The target is a bacterial toxin-antitoxin system protein of the TumE family: MLILKLLSDADFIVSYEVHDYRQWDRGFYYNIRIVFIDSSMLIAREYIDEPQRDYSFHWQNSDNKLLKRWDNAPHYRELMTFPYHMHMESWVIESMVVSLEDVLTQIEGILKDKKS

The starting binder is an antibody Fv, numbered sequentially along each chain: VH: DVQLQESGPSLVKPSQTLSLTCSVTGDSIINFDLSWIRKFPGNRLEYMGYVALGRHIFYNPSLKSRISITRDTSKNQYYLDLNSVTTEDTATYYCANDETGYWGQGTLVTVSA VL: DIVLTQSPATLSVTPGNSVSLSCRASQSVDNNLHWYQQKSHESPRLLIKFANQRASGIPSRFSGSGSGTDFTLSINSVETEDFGMYFCQQRLRLQLTFGGGTKLEIK

Predicted starting complex, target first:
């Protein structure tokens, strides 16, 4: 599982525990708990059944209080308005696709900024 | 502390629908993964269905024409319906949380005329 | 479907002795193999997760080993409270499967 190598190589991660991992012809599902050097935890869940992809990355402190959640985009994102006139065009919904690697990069930045 | 408890009828007649409830306490089911499992007389265990991310349902293919798993997040409950039961559906039915490995106490359902 | 074959079906042991229970998968399940104990009139209790990790509260006399297709549950110095059914379970594939069980009984 390539995800586990990513976790093992990160110096800001103390430990991780795989709570569930399943795979089939068109996809997979995982549920992994990741503990960081500040004792905070990320509950990482990702579901793929091609072409469907859903995820929930839930970051919480040592008291189990939410710090930040990255979730499948439609209810996270509002429409972005272009600053110029657009005839005949509808509003484009901008969706941010977030990977576990992206989330870990953001958490790493936050943790290292706290130290500085 | 998360707890699971199955409830429903203990006796169901053949051709009817078996309906069970799994009540979850100690956490919200919005993010709660759940399995339905049954144990037949003779100690064989059978996975019936699994819910991932609280909303993606995977049914055992041998049951897919007869099984339905639903939930009500306002009541914090999962539901199992098994249609067109026969005496071979007599079993103890469990709900379980894959994350913790804890199972409910189980409820015996007998299918008999 | 992944078939899990447990052996022996019944294992008789005198308390104090050690035993090993086998689970073989028809295809590789990596380390996604779990062990449960079930005593009469009780729900299954998770003993070992992911082949070799003891679940919370499980005595150190229980240990697991193996990967891929061949897995072993070991019980060092069996106690009278250990008698009952033991099941292996895989969760790698979408459809969960269980082994047929090993009954551990007093010799």
């Amino acid at each position: 599982m390539l995800i586990l190598k990513l976790l093992s190589d990160a110096d800001f991660i103390v430990s991780y525990e795989v709570h569930d991992y399943r795979q089939w012809d068109r996809g997979f599902y995982y549920n992994i708990r990741i503990v960081f050097i500040d004792s905070s935890m990320l509950i990482a869940r990702e579901y793929i059944d091609e072409p469907q992809r859903d995820y929930s990355f839930h970051w919480q402190n040592s008291d189990n209080k939410l710090l930040k959640r990255w979730d499948n985009a439609p209810h996270y994102r509002e429409l972005m308005t272009f600053p110029y006139h657009m005839h005949m065009e509808s509003w484009v919904i901008e969706s941010m696709v977030v990977s576990l690697e992206d989330v870990l990069t953001q958490i790493e930045g936050i943790l290292k900024d706290k130290k500085s | 502390d998360v707890q699971l408890q199955e409830s429903g009828p203990s006796l169901v007649k053949p051709s009817q629908t078996l309906s069970l409830t799994c009540s979850v306490t100690g956490d919200s089911i919005i993010n709660f993964d759940l399995s339905w499992i049954r144990k037949f007389p003779g100690n064989r265990l059978e996975y019936m269905g699994y819910v991932a991310l609280g909303r993606h349902i995977f049914y055992n293919p041998s049951l897919k024409s007869r099984i339905s798993i639903t939930r009500d997040t306002s009541k914090n409950q999962y539901y199992l319906d098994l249609n067109s039961v026969t005496t071979e559906d007599t079993a103890t039915y469990y709900c379980a949380n894959d994350e913790t490995g804890y199972w409910g106490q189980g409820t015996l359902v007998t299918v008999s005329a | 479907d992944i078939v899990l074959t447990q052996s022996p079906a019944t294992l008789s042991v005198t308390p104090g002795n050690s035993v090993s229970l086998s689970c073989r998968a028809s295809q590789s399940v990596d380390n996604n193999l779990h062990w449960y104990q079930q005593k009469s009139h009780e729900s299954p209790r998770l003993l070992i997760k992911f082949a070799n990790q003891r679940a919370s509260g499980i005595p150190s006399r229980f240990s697991g080993s193996g990967s891929g297709t061949d897995f072993t549950l070991s019980i060092n110095s069996v106690e009278t409270e250990d008698f009952g059914m033991y099941f292996c379970q895989q969760r790698l594939r979408l459809q969960l499967t269980f082994g047929g069980g090993t009954k551990l009984e007093i010799k």

All structures and binding changes here come from a structure prediction model and its scoring of each interface, not from measurement.

What does heavy p.His56Trp + heavy p.Glu99Arg do to the starting design, our first parent? Computed binding goes down. In the parent, heavy His56 rests against target Tyr47 and hydrogen-bonds to target Asp54, while heavy Glu99 forms a salt bridge with target Arg33. The variant has no reliable pose, so added bulk and a reversed charge are only possible causes.

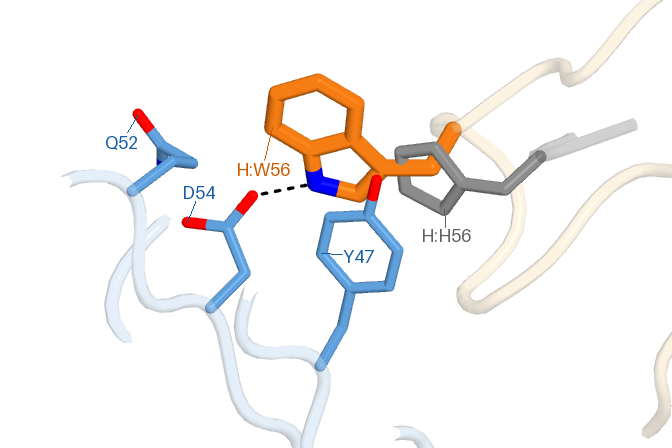
Heavy p.His56Trp is shown with the old side chain gray, the new one orange, and target Tyr47, Gln52 and Asp54 blue. Each close-up shows one of several predicted models, with close polar atoms joined by dashes; a bond that most other predictions lack is treated as absent in the text.

How does light p.Arg93His fare on its own? It is about level by the score, so the parent stays. The arginine only grazes target Arg22 and Gln23, and the histidine still grazes Gln23, suggesting that little depends on this side chain.

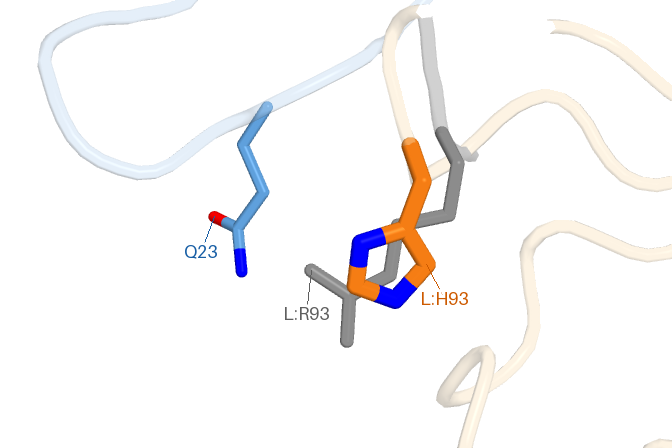
Light p.Arg93His appears beside target Gln23.

What follows from two leucines, heavy p.Phe32Leu + heavy p.Asp98Leu? Computed binding hardly moves, and neither is kept. Heavy position 32 stays marginal, while heavy Leu98 makes no lasting contact. Heavy Asp98 pairs with target Arg22 but also lies near target Asp20, so removing it may cancel an attraction and a repulsion together.

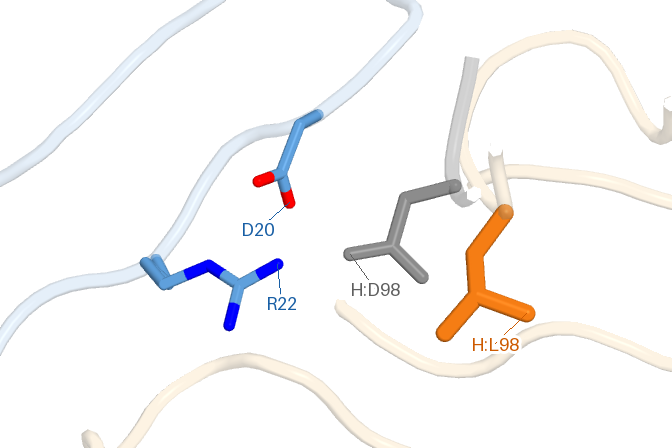
Heavy p.Asp98Leu is drawn with target Asp20 and Arg22.

What about heavy p.Asp33Lys + light p.Arg93His? This step is predicted to destabilize the complex greatly. Heavy Asp33, in CDR-H1, hydrogen-bonds to target Tyr29 and forms a salt bridge with target Arg45. The variant cannot be placed with confidence, but the light swap is neutral alone, which points to the lysine. It probably turns attraction to Arg45 into repulsion.

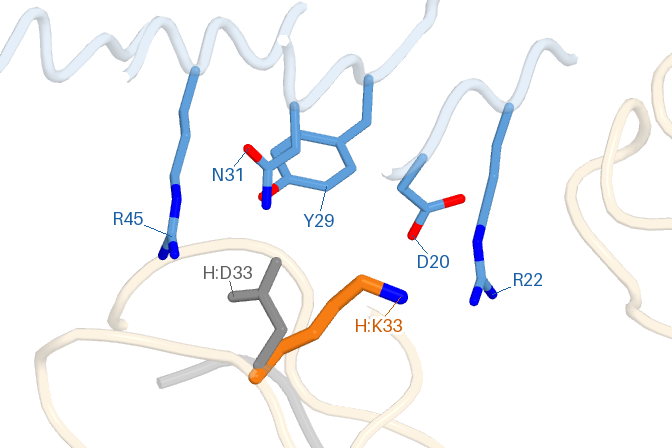
Heavy p.Asp33Lys is laid onto the parent's pose near target Tyr29 and Arg45.

How does CDR-H2 respond to heavy p.Tyr50Arg + heavy p.Leu53Phe? The variant is inferior by the score. Heavy Tyr50 hydrogen-bonds to target Asp20 and lies against target Arg22 and Tyr29, while heavy Leu53 fits among target Arg45, Tyr47 and Asp54. The new arginine might repel Arg22, or the phenylalanine might crowd its neighbours, but the pose is too uncertain to tell.

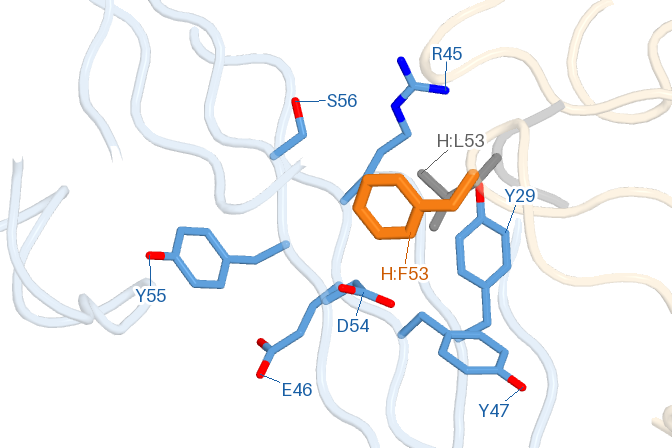
Heavy p.Leu53Phe is shown with target Arg45, Tyr47 and Asp54.

Where does heavy p.Leu53Val + light p.Leu96Phe lead? Computed binding goes down sharply, and no dependable pose emerges. Valine may be too short to keep the packing of heavy Leu53, and a ring may be too large where light Leu96 meets target Arg22. This step cannot separate the two.

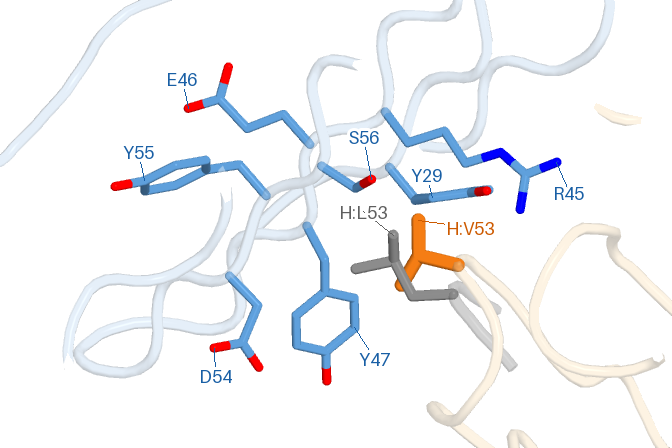
Heavy p.Leu53Val is overlaid on the parent's pose by target Arg45, Tyr47 and Asp54.

What happens in CDR-L3 with light p.Arg91Ile + light p.Leu96Val? Predicted stability is about the same, and the parent stands. Light position 91 loses its hydrogen bond to the backbone of target His19, and light Val96 only brushes target Arg22. New packing elsewhere, including light Phe50 against target Asp20, may compensate.

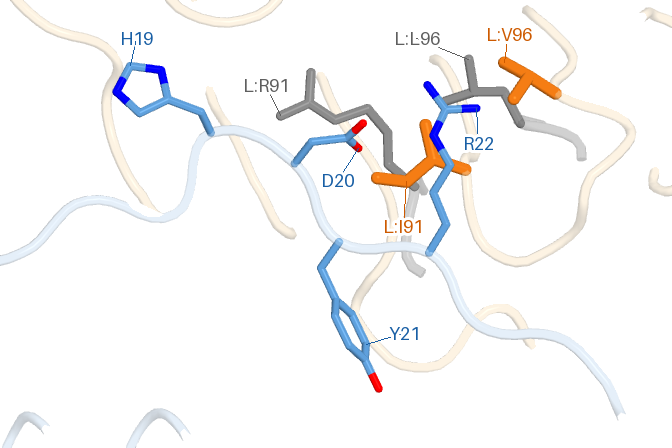
Light p.Arg91Ile + light p.Leu96Val is drawn with target His19, Asp20, Tyr21 and Arg22.

What is the effect of heavy p.Asp33Tyr + heavy p.Ser35Thr? The pair is far inferior by the score. Heavy Ser35 has no consistent contact with the target, whereas tyrosine cannot reproduce the salt bridge from heavy Asp33 to target Arg45. That makes the tyrosine the likelier cause, though the variant's pose is unresolved.

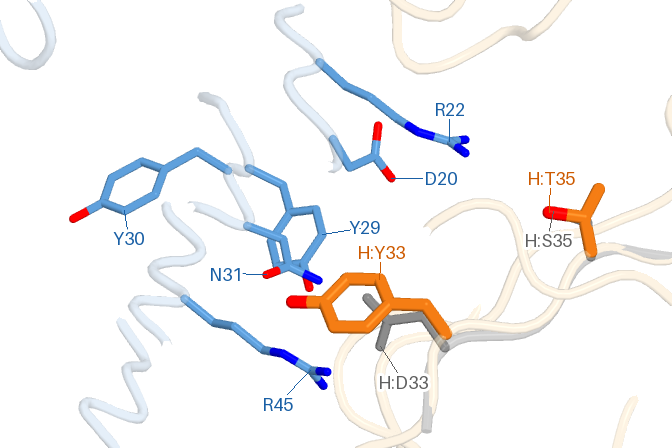
Heavy p.Asp33Tyr + heavy p.Ser35Thr is placed on the parent's pose with target Tyr29, Asn31 and Arg45.

How do two tyrosines, heavy p.His56Tyr + light p.Leu96Tyr, compare with the parent? They are predicted to destabilize the complex. Both enlarge a side chain already in contact: heavy His56 with target Tyr47 and Asp54, and light Leu96 with target Arg22. Crowding would fit the earlier aromatic swaps at these positions, but there is no trustworthy pose to confirm it.

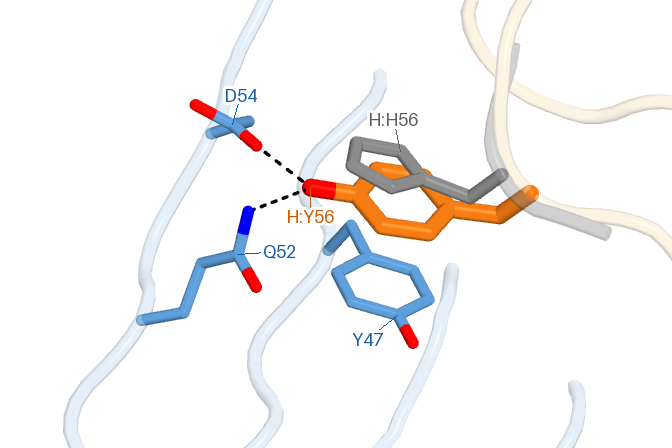
Heavy p.His56Tyr appears with target Tyr47, Gln52 and Asp54.

What comes of heavy p.Phe32Asp + light p.Lys49Arg? Computed binding goes up, and this variant becomes the parent. Heavy Asp32, like the phenylalanine, only skims target Arg45, though its charge may suit that neighbour. In the framework, light position 49 trades a salt bridge with target Glu17 for glancing contacts with Glu17, Val18 and His19. Heavy Ile29 also gains packing against target His58, but these contacts do not clearly explain the gain.

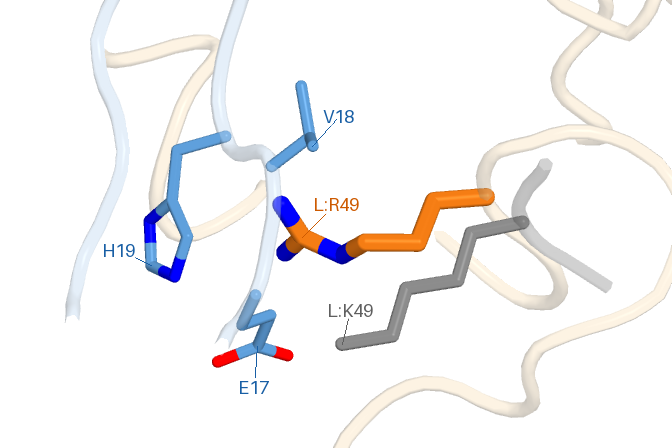
Light p.Lys49Arg is shown beside target Glu17, Val18 and His19.

What does the single swap heavy p.Ala52Ile do? It is predicted to stabilize the complex greatly and is carried forward. This CDR-H2 alanine touches only target Tyr29, while isoleucine reaches target Tyr47 too, probably filling hydrophobic space beside the two rings. Neighbours adjust as well: heavy Tyr50 moves its hydrogen bond from target Asp20 to Arg22, and light Arg49 settles against target His19.

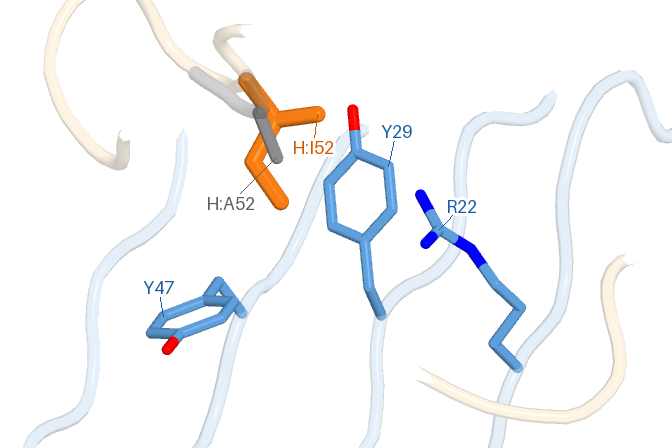
Heavy p.Ala52Ile is drawn with target Arg22, Tyr29 and Tyr47.

How does the new parent take heavy p.Asp27Pro? Computed binding is essentially unchanged, and the swap is left behind. The aspartate barely reaches target Gln60 and the proline makes no regular contact, consistent with a position at the rim of the interface.

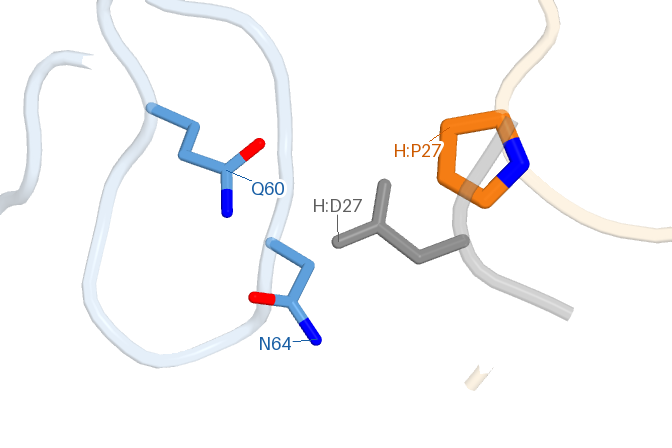
Heavy p.Asp27Pro appears with target Gln60 and Asn64.

What results from heavy p.Glu99Tyr + light p.Arg91Asp? Computed binding goes down steeply. Heavy Tyr99 keeps the packing against target His19 and adds a backbone hydrogen bond to it. Light Arg91, however, forms a salt bridge with target Asp20 in this parent, and aspartate puts a like charge there instead. That repulsion is a plausible cause, although the tyrosine's bulk may contribute.

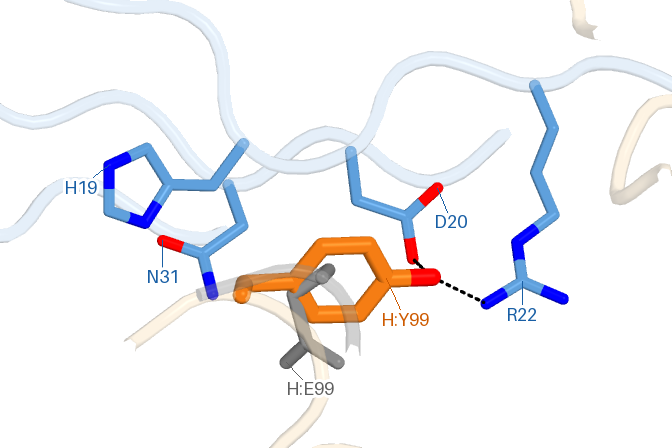
Heavy p.Glu99Tyr is shown with target His19, Asp20, Arg22 and Asn31.

And what of heavy p.Glu99Ala + light p.Gln53Thr? The pair is superior by the score and joins the parent. In CDR-H3, heavy Glu99 lies against target His19, whereas alanine lies against target Asp20. A small, uncharged residue may sit more comfortably near that acid. Light position 53 has no sustained contact before or after, but neither swap is tested alone.

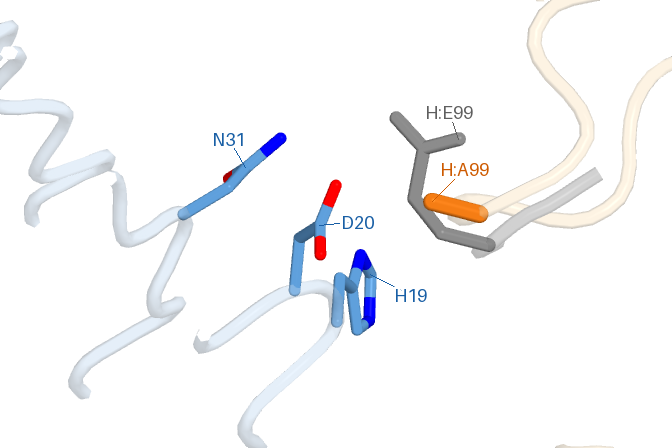
Heavy p.Glu99Ala is drawn with target His19, Asp20 and Asn31.

How does heavy p.Asp33Leu + light p.Arg93Lys turn out? It is predicted to destabilize the complex and is dropped. Leucine is close to aspartate in size but gives up the hydrogen bond to target Tyr29 and the salt bridge with target Arg45. Light Arg93 by now has a backbone hydrogen bond to target Arg22 and leans on target Trp24, and both contacts vanish with lysine. Either swap could matter.

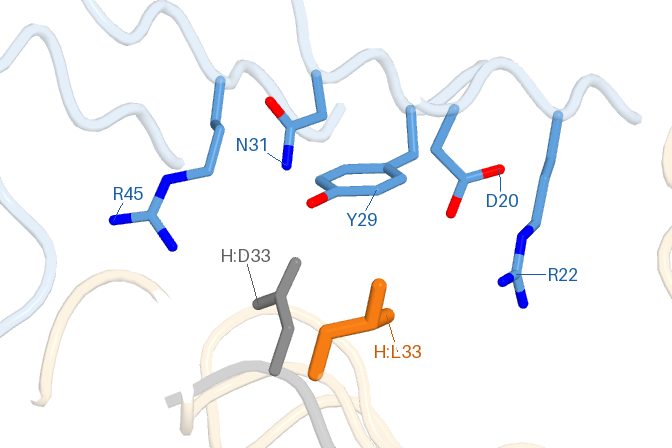
Heavy p.Asp33Leu appears with target Tyr29, Asn31 and Arg45.

What does heavy p.Ile29Ala + light p.Leu92Met bring? The score shows a near tie, so the parent remains. Heavy Ala29 keeps contact with target His58, adds a backbone hydrogen bond to target Arg45, and meets target Ile43 as heavy Ile30 loses it, perhaps an even trade. Light position 92 retains its bond to target Gln23, which runs backbone to backbone.

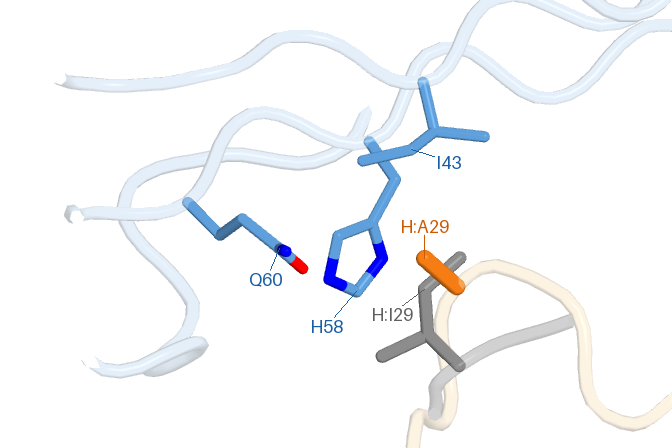
Heavy p.Ile29Ala is shown with target Ile43, His58 and Gln60.

The best design overall carries heavy p.Phe32Asp + heavy p.Ala52Ile + heavy p.Glu99Ala + light p.Lys49Arg + light p.Gln53Thr. It is far superior to the start by the score and has a confidently predicted interface. Its sequence is: VH: DVQLQESGPSLVKPSQTLSLTCSVTGDSIINDDLSWIRKFPGNRLEYMGYVILGRHIFYNPSLKSRISITRDTSKNQYYLDLNSVTTEDTATYYCANDATGYWGQGTLVTVSA VL: DIVLTQSPATLSVTPGNSVSLSCRASQSVDNNLHWYQQKSHESPRLLIRFANTRASGIPSRFSGSGSGTDFTLSINSVETEDFGMYFCQQRLRLQLTFGGGTKLEIK

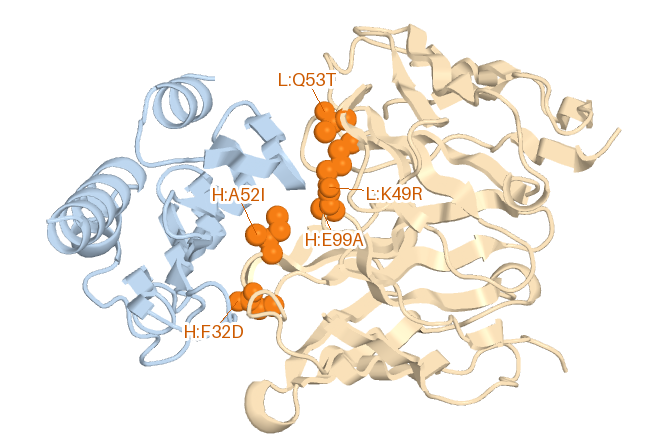
The final complex shows the target in pale blue and the binder in pale orange, with side chains that differ from the start as orange spheres.

Against this largely β-strand surface, the predictions favor hydrophobic packing flanked by matched charges. The clearest single gain is isoleucine at heavy 52, against target Tyr29. Target Arg45 appears to want acidic partners: heavy Asp32 and Asp33 both form salt bridges with it in the final model, and every step replacing Asp33 lowers computed binding. The target's acids take arginines, with heavy Arg55 at Asp54, light Arg49 at Glu17 and light Arg91 at Asp20.

The predictions also favor keeping heavy Tyr50 and an aliphatic residue at light 96 against target Arg22, keeping heavy Leu53 and His56 around target Asp54, and placing a small, neutral residue at heavy 99. They argue against reversed charges at heavy 33 or light 91, and against larger aromatic side chains at heavy 53, 56 and 99 or light 96. These preferences and warnings come from paired swaps, so each position's share remains an inference.